Biochemist: Which surface of the target, a thioredoxin family protein from Gemmatimonadota, does this minibinder cover?

Target sequence: MKLLFFSADWCGVCHAKAPVAREIARAMKLPLEVIGLEEEGGRARAEELRIRTIPTLALVDGARVPFRLVGRLISPENAAHLAALAGYPRRPGAGA

Starting binder: QDILSAELTDSGTLYVKARRFSRRMLRKIRAMGVDNALIELESGRVVFIEGRAIYYGTKAEFFQ

In silico complex, binder last:
């Protein structure tokens, strides 16, 4: 399970939100992958996950994408609400 | 559990795909403080929440 942050170098909102995405990943204790649309494969990844705008922060769990948080609304509060709504964290600490 | 995915866009609309719509789900959505929510159920039915109002319909009624 990981967070994906779709971004581009020309995107000012993306630059402003990149540190927020890192904060969210730390709070959720999840790895963060930054995917640039200019990079090889970046657009293909976006199409596969139905990412239509940037920036987008997406939670990916195997083949599922439990939430997408788009644009200026990327914030720790909104990420926490979306995660709770989608039933994450789903896994108890049994760790098990 | 009933929620399959959720998306919050710059418009401030929450888009949800779910198996069922319930009062528990409504309470969770309202706790988020979004302006509008659109819940698409696997049955093809749609629930639209606008402030205090709740509208029920089909996918064809809301997406045509």
């Amino acid at each position: 399970m990981k967070l994906l942050f779709f971004s581009a170098d020309w995107c000012g909102v993306c630059h402003a939100k990149a540190p927020v995405a890192r904060e969210i990943a730390r709070a959720m204790k999840l790895p963060l992958e930054v995917i640039g649309l200019e990079e090889e494969g970046g657009r293909a990844r976006a199409e596969e996950l139905r990412i239509r705008t940037i920036p987008t922060l997406a939670l990916v769990d195997g083949a599922r994408v439990p939430f997408r948080l788009v644009g200026r609304l990327i914030s720790p509060e909104n990420a926490a609400h979306l995660a709770a709504l989608a039933g994450y964290p789903r896994r108890p600490g049994a760790g098990a | 559990q009933d929620i399959l995915s959720a998306e919050l866009t710059d418009s401030g609309t929450l888009y949800v795909k779910a198996r069922r719509f319930s009062r528990r789900m409504l309470r969770k959505i309202r706790a988020m403080g979004v302006d509008n929510a659109l819940i698409e159920l696997e049955s093809g039915r749609v629930v639209f929440i606008e402030g205090r109002a709740i509208y029920y319909g089909t996918k064809a009624e809301f997406f045509q």

Structural biologist: It covers a strand edge, around target Pro66 to Val70, and the neighbouring helix bearing Leu82 and Leu85. The binder's first strand pairs with that edge through backbone hydrogen bonds, while its helix rests against the target's. All structures and binding effects here are computed, not measured.

Biochemist: What's the likely effect of p.Ala6Leu?

Structural biologist: A predicted gain in binding. This first-strand position keeps its backbone hydrogen bonds to target Pro66 and Arg68, and leucine now reaches target Phe67, Leu82, Leu85 and Ala86. Covering that hydrophobic patch plausibly helps. The variant becomes the parent, on which further mutations are made.

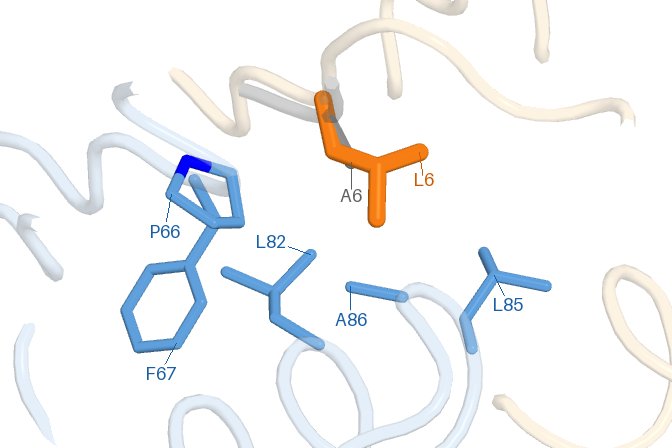
The p.Ala6Leu site, with the old side chain gray, the new one orange, and target Pro66, Phe67, Leu82, Leu85 and Ala86 blue. These views use one predicted model apiece and draw its polar contacts as dashes; the description keeps to bonds found in a majority of the models.

Biochemist: Which way does p.Ser5Ile shift affinity?

Structural biologist: Downward, in the prediction, so serine stays. Serine grazes target Val65 and Pro66, whereas isoleucine brushes Arg68. Binder Leu6 also loses its backbone bond to target Pro66, suggesting that its bulkier neighbour disturbs the strand pairing.

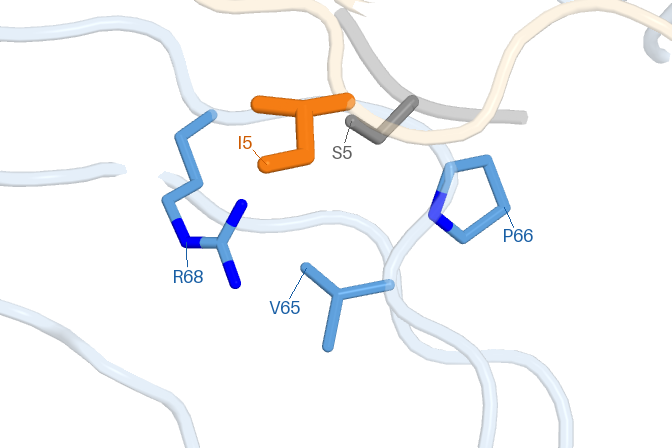
The p.Ser5Ile site beside target Val65, Pro66 and Arg68.

Biochemist: Should I expect p.Ile3Val to boost binding?

Structural biologist: Yes, a boost is predicted, and valine is kept. In the binder's opening loop, isoleucine rests on target Leu85, while valine meets both Leu85 and Ala86. The shorter hydrophobic group may fit the end of that helix better.

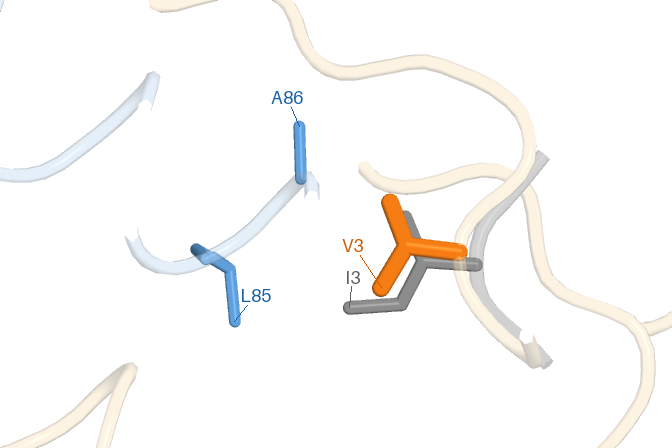
The p.Ile3Val site with target Leu85 and Ala86.

Biochemist: Is p.Leu8Ala worse at binding than the parent?

Structural biologist: Yes, it is predicted to be far worse. Binder Leu8 makes backbone bonds to target Arg68 and Val70 and nestles among Leu69, Leu73, Asn78 and Leu82. With alanine, no reliable complex emerges, probably because a methyl group cannot fill that pocket. Leucine stays.

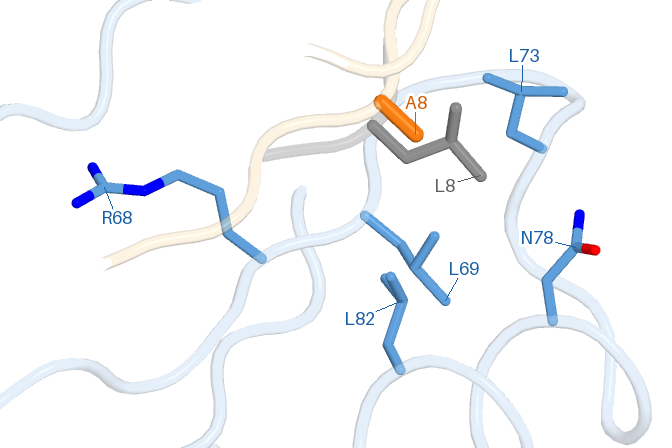
The p.Leu8Ala site among target Arg68, Leu69, Leu73, Asn78 and Leu82.

Biochemist: What is p.Leu6Ala likely to do?

Structural biologist: Improve predicted binding, so alanine returns to the parent. The backbone bonds persist, though leucine's hydrophobic contacts go, as does a salt bridge from binder Glu7 to target Arg52. In exchange, binder Leu14 meets target Leu85, and binder Lys28 bonds to the backbone of target Ala84. The background now includes Val3, which may matter, but the contacts don't settle why the preference reverses.

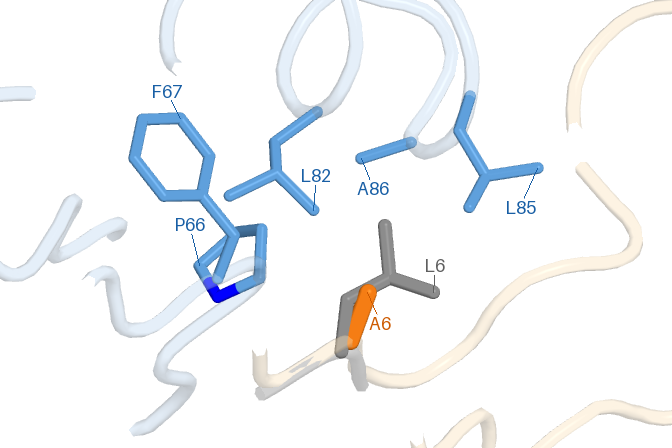
The p.Leu6Ala site facing target Pro66, Phe67, Leu82, Leu85 and Ala86.

Biochemist: In which direction does p.Ala6Tyr move affinity?

Structural biologist: Sharply downward, by prediction, and alanine remains. Alanine allows pairing with target Pro66 and Arg68, whereas the tyrosine variant cannot be placed with confidence. Its large ring may crowd the space between the target's strand and helix.

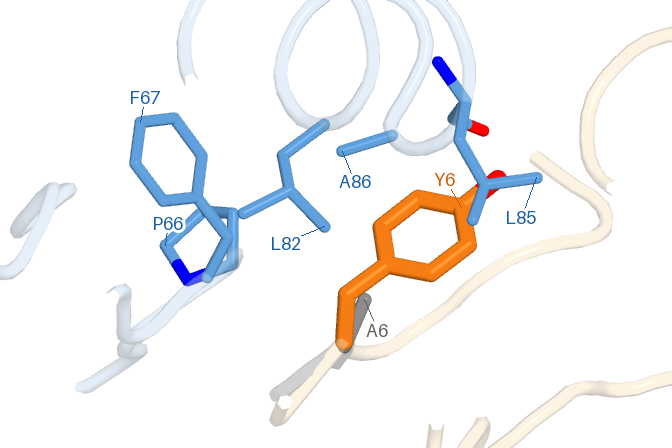
The p.Ala6Tyr variant laid onto the parent's pose, near target Pro66, Phe67, Leu82, Leu85 and Ala86.

Biochemist: Would p.Gln1Thr/p.Asp10Thr strengthen binding?

Structural biologist: No, expect a large decline; neither is kept. In the parent, these loop residues hydrogen-bond to the target backbone, Gln1 at Ala86 and Asp10 at Arg72. The variant has no dependable binding geometry, and the two mutations' effects cannot be separated.

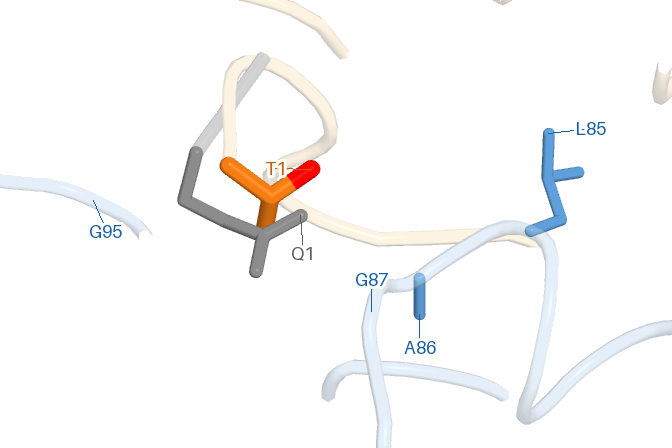
The p.Gln1Thr site with target Leu85, Ala86, Gly87 and Gly95.

Biochemist: Does p.Gln1Val/p.Asp10Tyr bind less well than the parent?

Structural biologist: Yes, far less well in the prediction, with no convincing placement, so the parent stands. Valine's side chain cannot hydrogen-bond to target Ala86, and tyrosine puts a bulky ring where a small acid meets target Arg72. Either or both could be responsible.

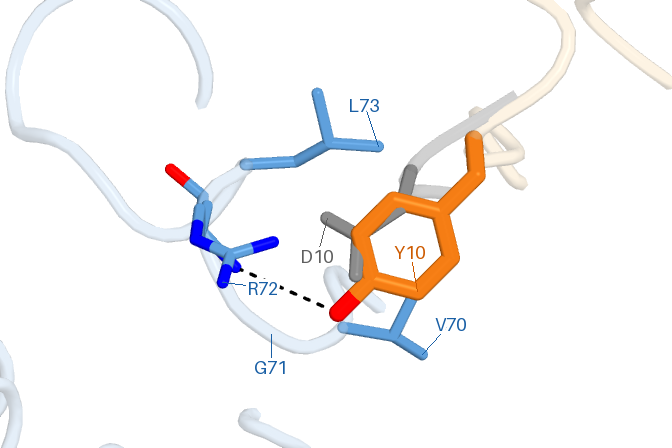
The p.Asp10Tyr site with target Val70, Gly71, Arg72 and Leu73.

Biochemist: What effect should p.Thr9Ala have?

Structural biologist: A computed gain, which carries forward. Threonine on the first strand lies against target Val70; alanine only skims Val70 and Leu73. Binder Gln1 loses its bond to target Ala86, but binder Glu7 now contacts Val70, so trimming the side chain may let the strand settle better.

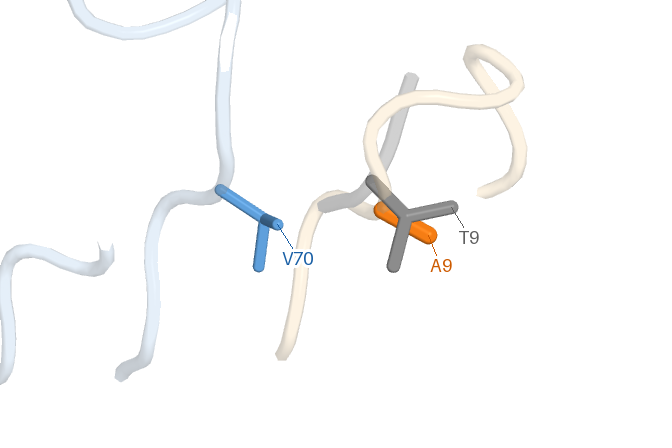
The p.Thr9Ala site beside target Val70.

Biochemist: Which way does affinity go with p.Gln1Ser?

Structural biologist: Neither way; predicted affinity is about the same, and the parent is unchanged. Glutamine now has no persistent partner, and serine only brushes target Leu85, Ala86 and Gly87, apparently too lightly to matter.

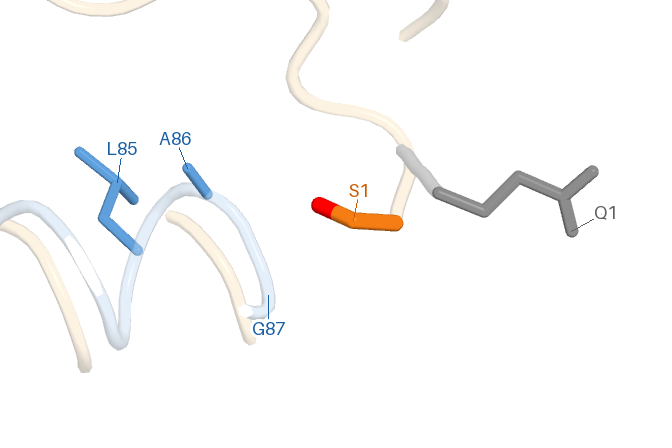
The p.Gln1Ser site near target Leu85, Ala86 and Gly87.

Biochemist: Should I expect a boost from p.Gln1Ser/p.Lys28Leu?

Structural biologist: Yes, one is predicted, and both join the parent. Binder Ser1 bonds to the backbone of target Ala86, which glutamine was not holding. On the binder's helix, Leu28 gives up lysine's hydrogen bond to target Ala84 and lies against Ala84 and Leu85, nonpolar partners that suit it. Since serine alone changes little, leucine probably contributes, either by itself or together with serine.

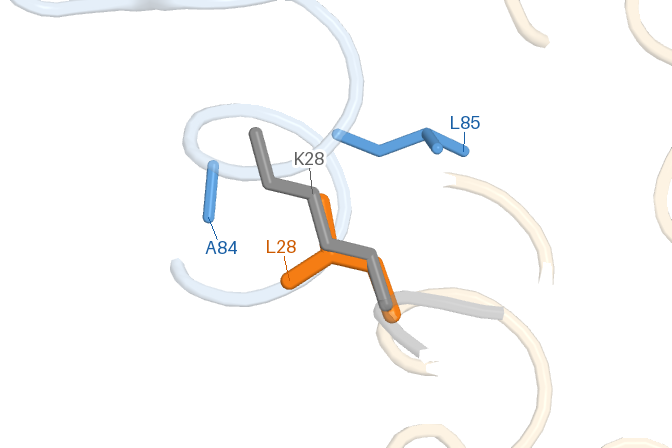
The p.Lys28Leu site with target Ala84 and Leu85.

Biochemist: Is p.Asp10Val a weaker binder than the parent?

Structural biologist: Yes, much weaker as modelled, so aspartate stays. Valine loses the hydrogen bond to the backbone of target Arg72 and merely grazes Val70 and Leu73. Binder Glu7 slips off target Val70, and binder Leu8 loses both its backbone bond to Val70 and its contact with target Asn78. Aspartate seems to fasten this end of the paired strand.

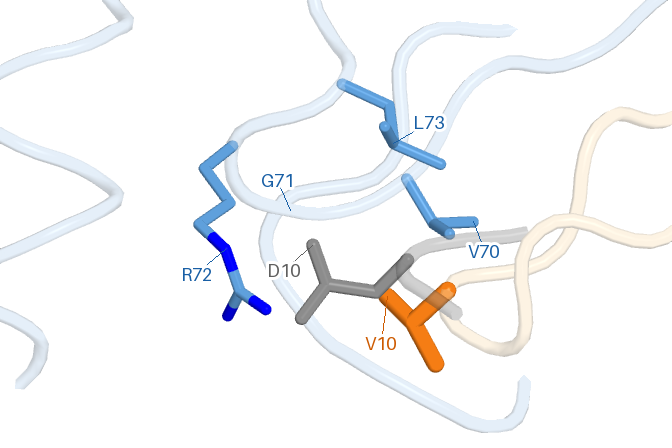
The p.Asp10Val site beside target Val70, Gly71, Arg72 and Leu73.

Biochemist: What's the likely result of p.Leu8Gly?

Structural biologist: A large predicted loss, with no trustworthy complex, so it is dropped. Glycine leaves nothing to fit between target Leu69, Leu73 and Leu82, and its flexibility may also loosen the strand.

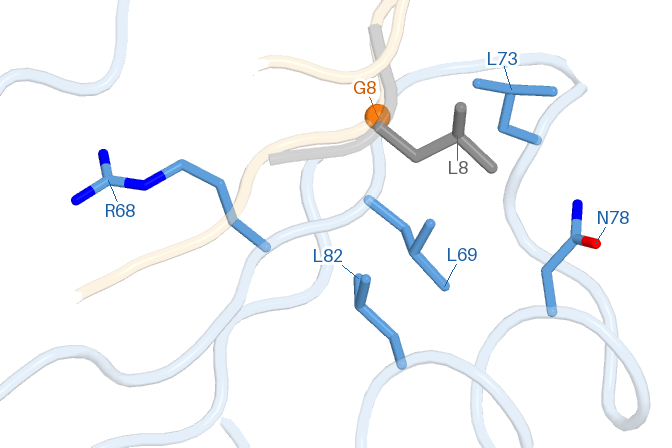
The p.Leu8Gly site among target Arg68, Leu69, Leu73, Asn78 and Leu82.

Biochemist: How does p.Leu8Lys shift affinity?

Structural biologist: Predicted affinity drops steeply, and leucine is retained. The variant's position on the target is uncertain. Lysine has the length to enter leucine's pocket, but burying a charge among the target's leucines is probably costly.

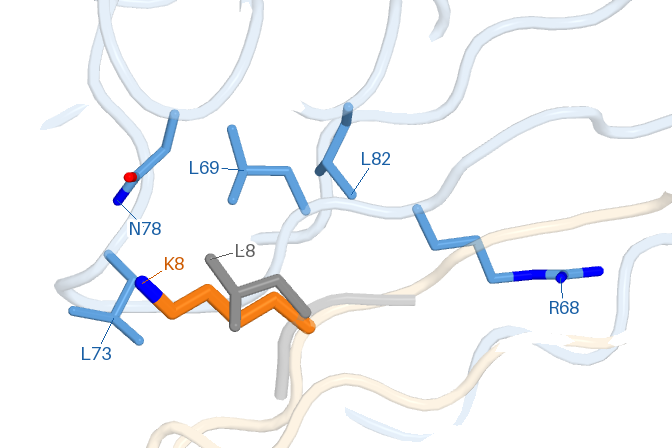
The p.Leu8Lys variant laid onto the parent's pose, with target Arg68, Leu69, Leu73, Asn78 and Leu82.

Biochemist: Is p.Ala6Ile likely to improve binding?

Structural biologist: No, expect a decline, so alanine stays. Isoleucine keeps the backbone bonds and adds contacts with target Phe67, Leu85 and Ala86, but binder Leu14 loses its hold on Leu85. A larger residue here may compete with the binder's own packing, although leucine is favored in the starting background.

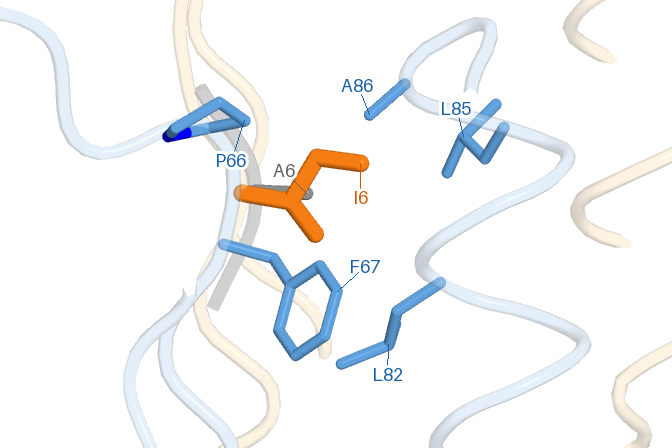
The p.Ala6Ile site facing target Pro66, Phe67, Leu82, Leu85 and Ala86.

Biochemist: Is p.Phe48Lys/p.Ala53Arg worse at binding than the parent?

Structural biologist: No, it's predicted to be better, and both are kept. These positions, on the binder's fourth and fifth strands, make no lasting contact with the target before or after. The contacts don't explain the gain, and neither mutation can be credited alone.

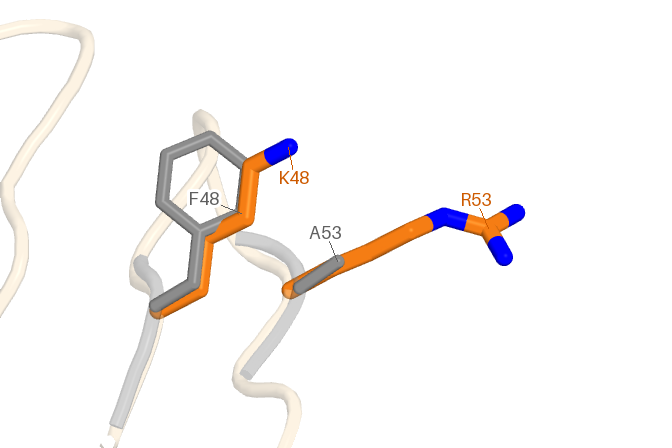
The p.Phe48Lys/p.Ala53Arg sites, with no target residue close enough to show.

Biochemist: Which design is best overall?

Structural biologist: That one, with far better predicted binding than the start and a confidently modelled interface. It carries p.Gln1Ser/p.Ile3Val/p.Thr9Ala/p.Lys28Leu/p.Phe48Lys/p.Ala53Arg.

Final binder: SDVLSAELADSGTLYVKARRFSRRMLRLIRAMGVDNALIELESGRVVKIEGRRIYYGTKAEFFQ

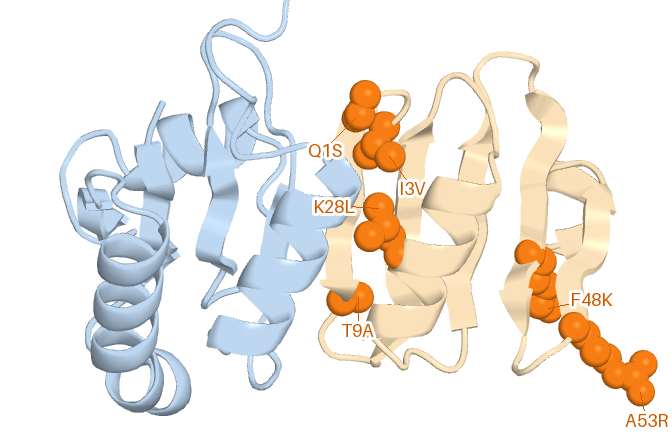
The final complex, with the target pale blue, the binder pale orange, and side chains that differ from the start as orange spheres.

Biochemist: So what does this target want from a binder?

Structural biologist: The predictions favor a strand paired with target Pro66, Arg68 and Val70 through the backbone of binder positions 6 and 8. Position 8 wants leucine in the mostly hydrophobic pocket. Position 10 wants aspartate, which in the final model makes both a hydrogen bond to the backbone of target Arg72 and a salt bridge with it.

Around target Leu85, they favor nonpolar cover from binder Val3, Leu14, Leu28 and Ile29, with binder Met32 against target His81 and Leu82, although positions 14, 29 and 32 are never varied. Alanine suits binder position 9 and, in the later backgrounds, position 6.

They argue against a tiny or positively charged residue at binder position 8, valine at 10, isoleucine at 5, and tyrosine or isoleucine at 6. Added contacts do not guarantee a predicted gain, particularly when they cost the binder packing it already has.